# Fitting a nanobody to a helical patch of an RCK domain

The surface this nanobody covers is mostly helical, with leucine, phenylalanine and histidine side chains lying among polar and acidic ones. It belongs to an RCK N-terminal domain-containing protein from Chloroflexota.

The target, possibly one domain of the full protein: MRILIFGSYNIKLFSHVFDFDDHDVFLLLSKDEKSRYNNLIEKCESNFFNFSNFSDIDFSEFDKFDLFIVSSGNDSVNSLFIHRLDQIYPDHRKIVFIKDSQFAELQRDFGFNVVSSDEILRENIIDILGGLIDE

The starting nanobody: QVQLVESGGGLVQPGGSLRLSCAASGSDFDSLHIGWYRQAPGEQRESVASMSIPGTIRYADSVKGRFTISRDNAKNTVALQMNSLKPEDTAVYYCHAYDMAPEELESYWGQGTQVTVSS

Backbone model:
């Protein structure tokens, strides 16, 4: 598959979900992230942008990708990115990471595939701590 | 601080129409992801219609084709045109916004406006 990953949030976890060498992985990262991921950047095609100017991103060349993973670690930036992708590429497969659970549900209402860290954490606290208190 | 004020609620017969308006102040209107929610007595609040900053629009299945959300950036308002109203549309309607400023997501609610659809 040709896969675009926007941002570096959870990127090490993605490498445990699938082998980056089995796919054409393209990294779209902020310039601040560049030094943190030098080994991965050397193995993957990559480009860099400033988060402060989201409009610098050229979405017109993204038709070639089979999957978009939107994971910058910023809910607002991720929402802007996934909605812009959907305007241009409504039928392309995409997943977005949204930390805030209420905002994540809103993004699911738009039809997006959404992973929320706050939802997962809340479920784990209920299961583990709730079990201990009830004992 | 964002302030949201709803207007346009009222009593209407089935098949009728209402237009709700939400006036926003206290922030850059262009940074707001705005939508409409509703809550009937004894029920959970549900999303009715939402508009993202790039302009992507989403409707709940129960209102699709009957309701239209629109945005007037010159007046800093978001409207919900509600046509072919049904008794099940009876609820308090709330304007809601996320302030999408880059640093932190903030959520704001209006006071609500009552919509009653009854013979």
């Amino acid at each position: 598959m040709r896969i675009l990953i926007f941002g570096s949030y959870n990127i090490k976890l993605f490498s445990h979900v699938f082998d980056f060498d089995d796919h054409d992985v393209f990294l779209l990262l902020s310039k601040d992230e560049k030094s943190r991921y030098n080994n991965l950047i050397e193995k993957c095609e990559s480009n860099f942008f400033n988060f402060s100017n989201f409009s610098d991103i050229d979405f017109s060349e993204f038709d070639k990708f089979d999957l978009f993973i939107v994971s910058s670690g910023n809910d607002s930036v991720n929402s802007l990115f996934i909605h812009r992708l959907d305007q241009i590429y409504p039928d392309h497969r995409k997943i977005v990471f949204i930390k805030d659970s209420q905002f994540a549900e809103l993004q699911r209402d738009f039809g997006f595939n959404v992973v929320s860290s706050d939802e997962i954490l809340r479920e784990n606290i209920i299961d583990i701590l709730g079990g201990l208190i009830d004992e | 601080q964002v302030q949201l004020v709803e207007s346009g609620g009222g009593l209407v017969q089935p098949g009728g129409s209402l237009r709700l308006s939400c006036a926003a102040s206290g922030s850059d209107f262009d940074s707001l992801h705005i939508g409409w929610y509703r809550q009937a007595p004894g029920e959970q609040r549900e999303s009715v219609a939402s508009m993202s900053i790039p302009g992507t629009i989403r409707y709940a299945d129960s209102v699709k084709g009957r309701f239209t959300i629109s945005r007037d950036n010159a007046k800093n308002t978001v409207a919900l045109q509600m046509n072919s109203l049904k008794p099940e549309d009876t609820a308090v309607y709330y304007c809601h916004a996320y302030d999408m400023a880059p640093e932190e997501l903030e959520s704001y609610w209006g006071q609500g406006t009552q919509v009653t659809v009854s013979s």

The structures and binding outcomes here are all computer predictions, with nothing measured at the bench. Residues are numbered sequentially along each chain, without an antibody numbering scheme. Each mutant is made from, and compared with, the best nanobody so far, called the working design. At the outset, that design has no reliable placement on the target.

## 1. What does Pro54Asp/Thr56Ile/Ser107Gln do?

Computed binding goes down. The binding loop CDR2 gains a negative charge and a hydrophobic side chain, while CDR3 gains a longer polar one. Neither design docks convincingly, so contacts cannot explain the drop.

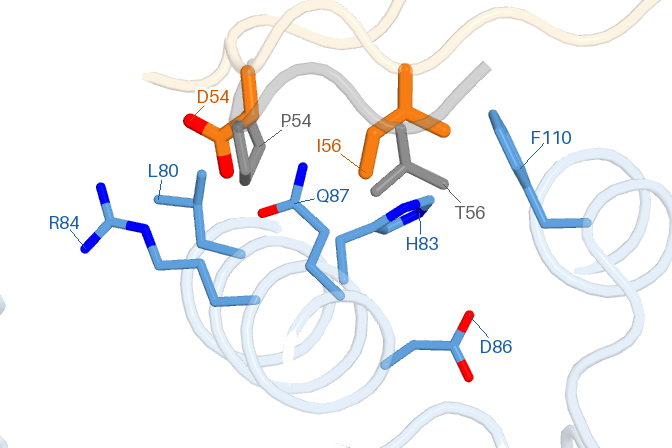
Thr56Ile and Pro54Asp with target Leu80, His83, Gln87 and Phe110; old side chains are gray, new ones orange and target residues blue. Here and below, any dashes link polar atoms that lie close in one sampled model; some don't hold up in repeat predictions, and the text doesn't count them.

## 2. How does Tyr98Ala/Leu105Tyr fare?

It ranks lower than the starting design. CDR3 loses an aromatic ring at one position and acquires one at another, and the binder's placement remains uncertain.

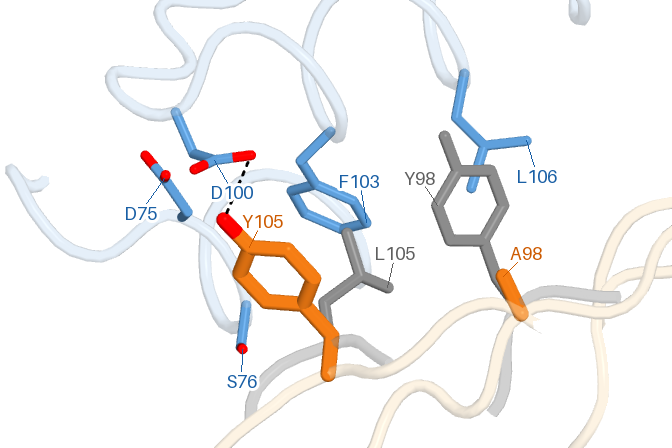
Tyr98Ala and Leu105Tyr with target Ser76, Asp100, Phe103 and Leu106, the old binder overlaid on the new pose.

## 3. What comes of Arg58Lys/Tyr98Leu/Pro102Met?

The combination is predicted to be harmful. It keeps a positive charge in CDR2 and replaces two CDR3 rings with more flexible hydrophobic side chains. There is no dependable structure to interpret.

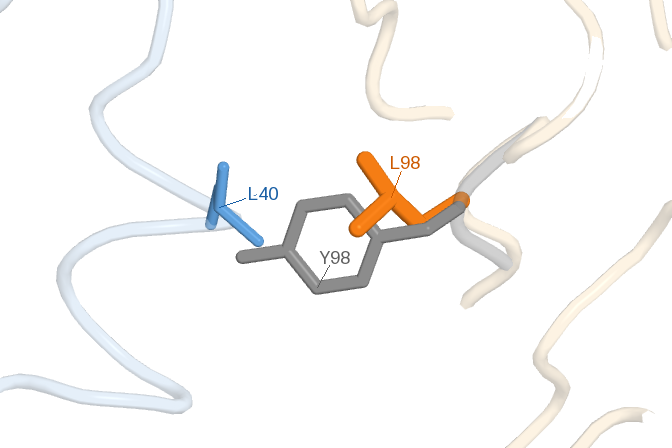
Tyr98Leu with target Leu40, the old binder overlaid on the new pose.

## 4. Does Ser50Met/Tyr98Glu make a difference?

Computed binding falls, so the starting sequence remains the working design. A small CDR2 residue grows and a CDR3 aromatic turns acidic, but where either meets the target is unresolved.

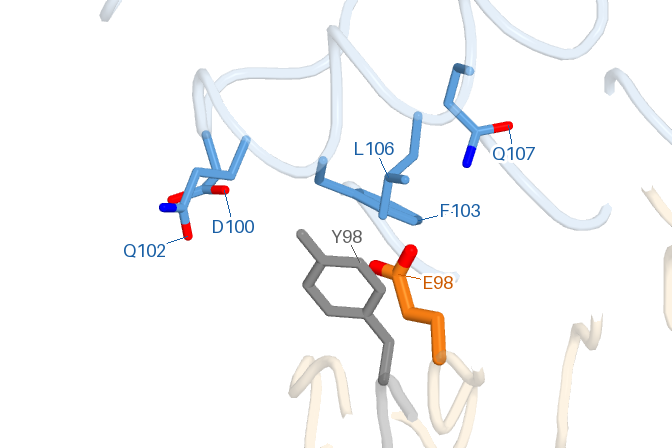
Tyr98Glu with target Asp100, Gln102, Phe103 and Leu106.

## 5. What happens with His33Phe/Thr56Ile/Leu105Ile?

The modelled interface improves greatly, and this mutant becomes the working design. The nanobody now adopts a credible pose. Its Phe33, in CDR1, nestles against target His83, Phe103, Leu106 and Phe110. Binder Ile56 lies against target His83, Asp86, Gln87 and Phe110, while binder Ile105 meets target Ser76, Asp100 and Phe103.

A nonpolar phenyl ring plausibly suits that largely hydrophobic cluster better than histidine does. The mutations arrive together, however, so none can take sole credit, and Thr56Ile also appears in the lower-ranked first mutant.

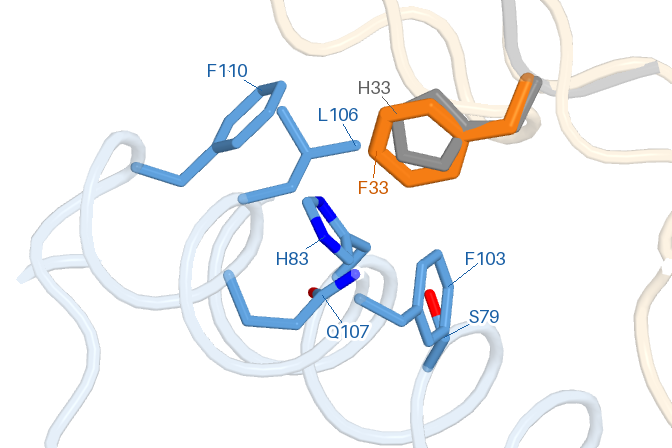
His33Phe with target His83, Phe103, Leu106 and Phe110.

## 6. Where does Ile53Pro/Tyr98Phe/Met100Leu rank?

It ranks higher, and all three mutations carry forward. Binder Phe98 gives up the tyrosine's hydrogen bond to the backbone of target Phe103, but still rests against Phe103 and Leu106 and adds Gln102. Binder Leu100 loses a backbone hydrogen bond to target Ser76, keeps the packing against Ser76 and Phe103, and reaches Leu80. Binder Pro53 touches target Leu80, as isoleucine did.

Elsewhere, binder Phe33 picks up target Ser79, binder Ser52 loses its hydrogen bond to target His83, and binder Pro54 loses its hold on target His83 and Gln87. Better nonpolar packing seems to outweigh the lost hydrogen bonds.

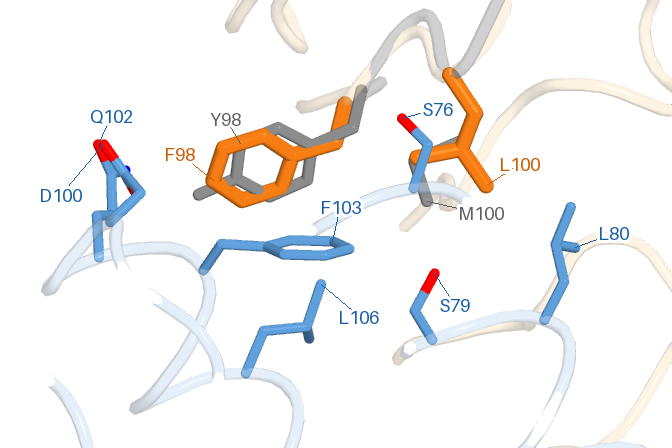
Tyr98Phe and Met100Leu with target Ser76, Leu80, Gln102, Phe103 and Leu106.

## 7. What is the effect of Arg58Lys/Leu100Met?

Computed binding drops steeply, and the pose becomes unreliable. In the working design, Arg58 lies along target Asp109 and Phe110, where its flat, charged tip can suit both an acid and an aromatic ring. Lysine keeps the charge but lacks that shape. Since binder Met100 is compatible with a credible pose in mutant 5, suspicion falls on Arg58Lys, though it is not tested alone.

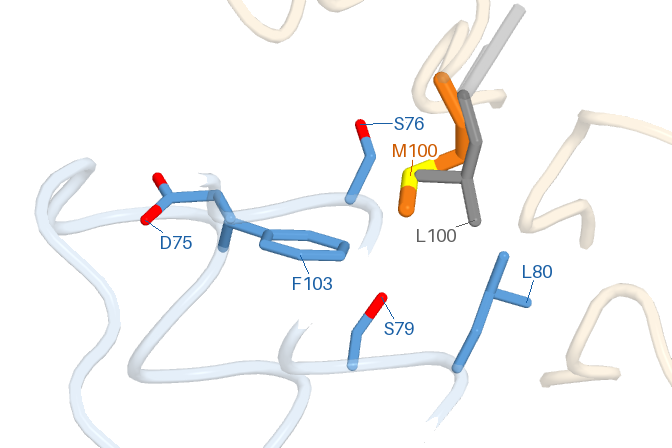
Leu100Met with target Ser76, Ser79, Leu80 and Phe103.

## 8. How does the interface respond to Phe33Leu/Ser52Thr?

The modelled interface deteriorates sharply. Binder Leu33 holds on to target Phe103 and Leu106 but no longer reaches Ser79, His83, Gln107 or Phe110. Binder Thr52 keeps target His83 and loses Phe110. Further off, binder Ile56, Leu100 and Ile105 let go of target Phe110, Leu80 and Ser76, respectively. Hydrophobicity alone may be insufficient at binder position 33, where a broad ring spans the patch.

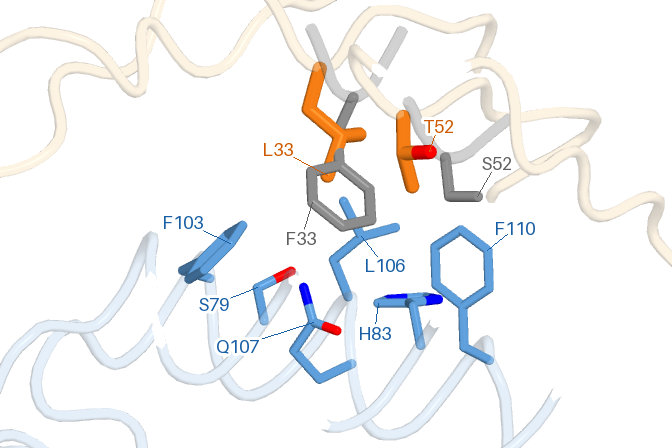
Phe33Leu and Ser52Thr with target Ser79, His83, Phe103, Leu106 and Phe110.

## 9. What follows from Ser52Asn/Pro53Val/Ile57Met?

This mutant ranks far lower. Binder Asn52 forms a hydrogen bond to target His83 but leaves Phe110. Binder Val53 still meets target Leu80, now joined by binder Pro54, and binder Met57 only grazes target Phe110, as before. Meanwhile, binder Phe33, Ile56 and Leu100 lose target Ser79, Phe110 and Ser76, respectively. Reshaping CDR2 may loosen packing across the loops by more than a hydrogen bond can repay.

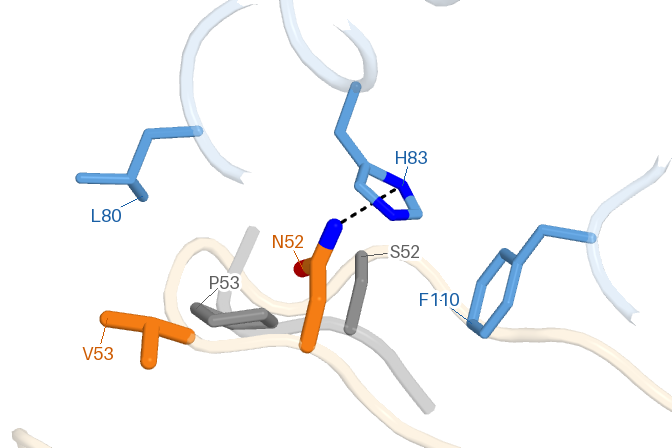
Ser52Asn and Pro53Val with target Leu80, His83 and Phe110.

## 10. How does Ser52Thr/Ile57Thr/Pro102Gly compare?

It is predicted to be harmless but brings no clear gain, so the working design stays. Binder Thr52 preserves serine's contacts with target His83 and Phe110, although binder Ile56 slips off that phenylalanine. Binder positions 57 and 102 merely brush target Phe110 and Ser76, respectively, before and after. That threonine is tolerated at position 52 here points to Phe33Leu as the likelier problem in mutant 8.

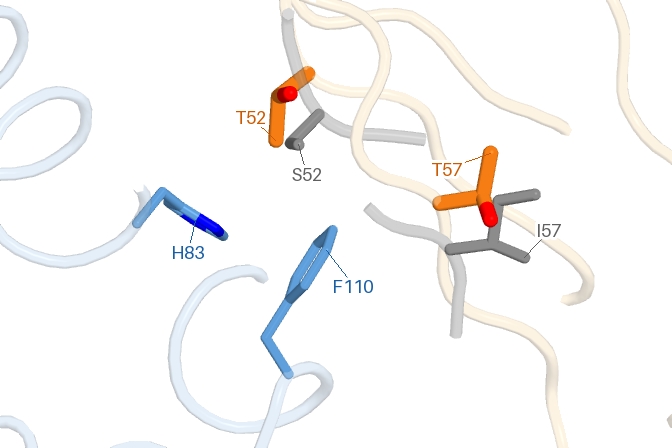
Ser52Thr and Ile57Thr with target His83 and Phe110.

## 11. What does Asp28Thr/Pro54Asp change?

Computed binding goes up, and both mutations join the working design. The contacts do not explain why. Binder position 28, in CDR1, has no lasting contact in either form, and binder Asp54 loses proline's faint touch on target Gln87. Binder Ser52 and Ile105 even ease away from target Phe110 and Ser76, respectively. An effect on loop shape or charge distribution is possible.

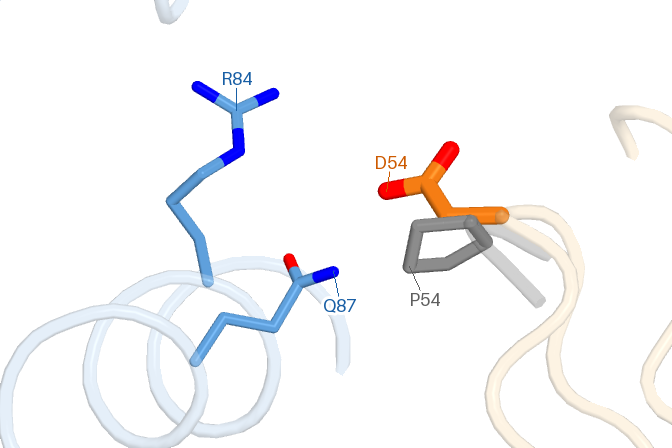
Pro54Asp with target Arg84 and Gln87.

## 12. How does Ile56Thr/Ile105Ala/Ser107Gln turn out?

The set is predicted to be harmful. Binder Thr56 meets target Phe110 in place of His83 and Gln87. Binder Ala105 only skims target Ser76 and Phe103, whereas isoleucine sits against Asp100 and Phe103.

New hydrogen bonds link binder Gln107 to target Gln102 and binder Asp54 to target Gln87, and binder Ser52 regains target Phe110. These gains apparently cannot replace the bulk of the isoleucines.

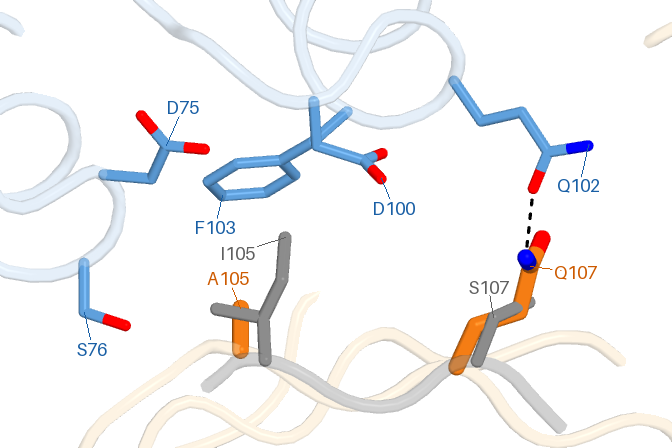
Ile105Ala and Ser107Gln with target Ser76, Asp100, Gln102 and Phe103.

## 13. What results from Ser52Ala/Phe98Trp/Leu100Phe?

Computed binding plunges, and no trustworthy pose remains. In the working design, Phe98 and Leu100 both press against target Phe103, while binder Ser52 makes only marginal contact. Enlarging both CDR3 side chains may overcrowd a snug fit, though the uncertain structure cannot confirm this.

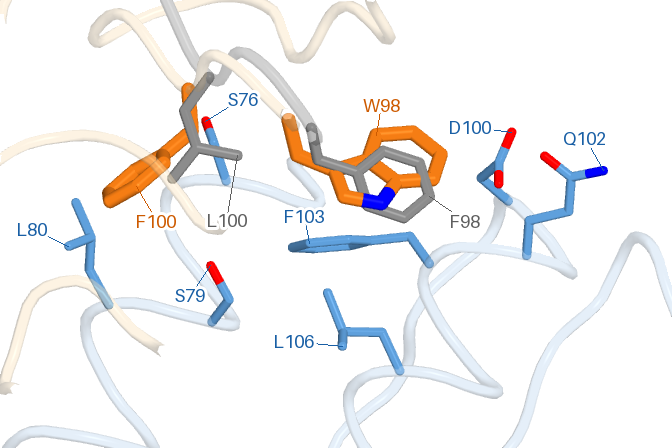
Phe98Trp and Leu100Phe with target Ser76, Leu80, Gln102, Phe103 and Leu106.

## 14. Where does Met51Phe/Ile56Leu land?

It ranks much lower. Binder Leu56 retains target Gln87 but loses His83, and binder Phe51 loses methionine's light touch on target Phe110. These are small contact changes for so large a drop. Isoleucine's branching may fit better, or the new ring may disturb CDR2.

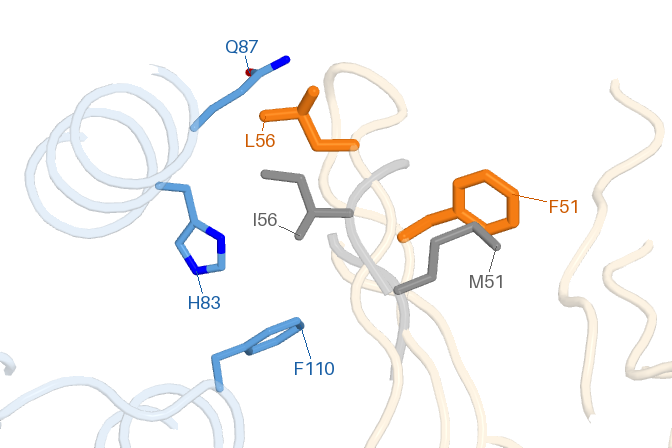
Ile56Leu and Met51Phe with target His83, Gln87 and Phe110.

## 15. What does Phe33Glu/Pro53Leu/Ile57Val bring?

The modelled interface deteriorates severely. Binder Glu33 makes only glancing contacts where phenylalanine fills the center of the patch. Binder Leu53 and Leu100 are out of touch with target Leu80, while binder Val57 stays peripheral. Hydrogen bonds appear from the binder's Leu100 backbone to target Ser76 and from its Ser107 to target Gln102. The likeliest cost is swapping a ring for a charge beside nonpolar target side chains.

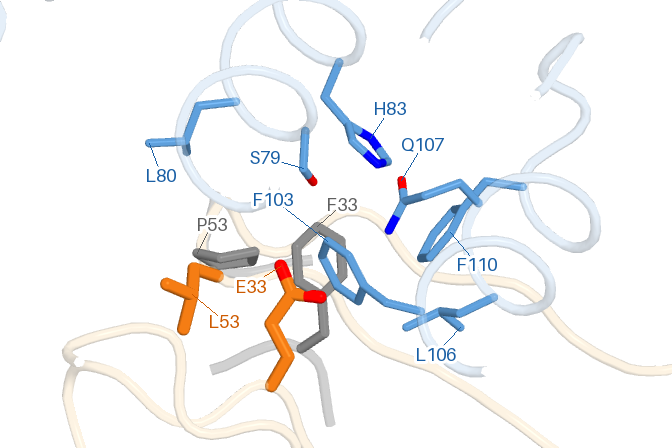
Phe33Glu and Pro53Leu with target Leu80, His83, Phe103, Leu106 and Phe110.

## 16. How does Ser52Arg/Asp54Ser perform?

Computed binding goes down a long way, and the nanobody shifts. Where serine lightly touches target His83 and Phe110, binder Arg52 forms a salt bridge with target Asp86, lies against Phe110 and Phe112, and hydrogen-bonds to the backbone of Phe110 and Gly111. It also approaches the like charge of target Lys94.

Binder Ser54 and Tyr37 gain hydrogen bonds to target Asp86 and Asp109, respectively, but binder Phe33 abandons target Ser79, Phe103 and Leu106 while gaining Phe112. The new polar contacts seem to come at the expense of the central packing.

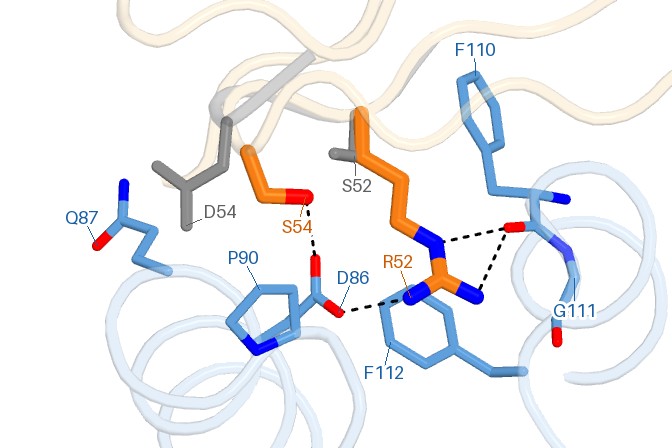
Ser52Arg and Asp54Ser with target Asp86, Phe110, Gly111 and Phe112, the old binder overlaid on the new pose.

## What this target wants from a binder

Mutant 11 is the best design overall. It ranks far above the start, and its interface is predicted with moderate confidence. It carries Asp28Thr/His33Phe/Ile53Pro/Pro54Asp/Thr56Ile/Tyr98Phe/Met100Leu/Leu105Ile.

Its sequence: QVQLVESGGGLVQPGGSLRLSCAASGSTFDSLFIGWYRQAPGEQRESVASMSPDGIIRYADSVKGRFTISRDNAKNTVALQMNSLKPEDTAVYYCHAFDLAPEEIESYWGQGTQVTVSS

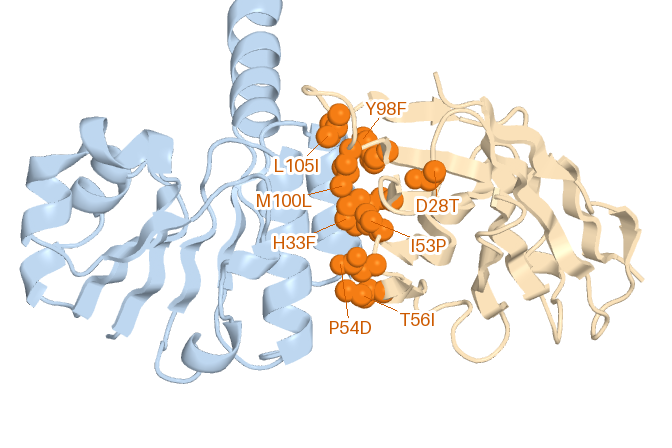
The final complex, with the target pale blue, the binder pale orange and side chains that differ from the start as orange spheres.

The predictions favor closely fitted hydrophobic side chains, although each preference is inferred from mutations made in groups. At the center, an aromatic ring at binder position 33 spans target Ser79, His83, Phe103, Leu106 and Phe110. In CDR3, phenylalanine at 98 and branched aliphatic residues at 100 and 105 surround target Phe103. In CDR2, isoleucine at 56 covers target His83 and Gln87. Binder Ser50 and Arg58 rest against target Phe110, with the arginine also hydrogen-bonding to the backbone of target Asp109. Binder position 52 appears to suit a small residue with a hydroxyl group.

The same predictions disfavor designs that shrink or charge binder position 33, enlarge 98 and 100 together, trim the isoleucines at 56 and 105, or put a long charged residue at 52. Even conservative swaps such as Arg58Lys and Ile56Leu deserve caution. On this surface, extra hydrogen bonds repeatedly fail to rescue computed binding when hydrophobic packing is lost.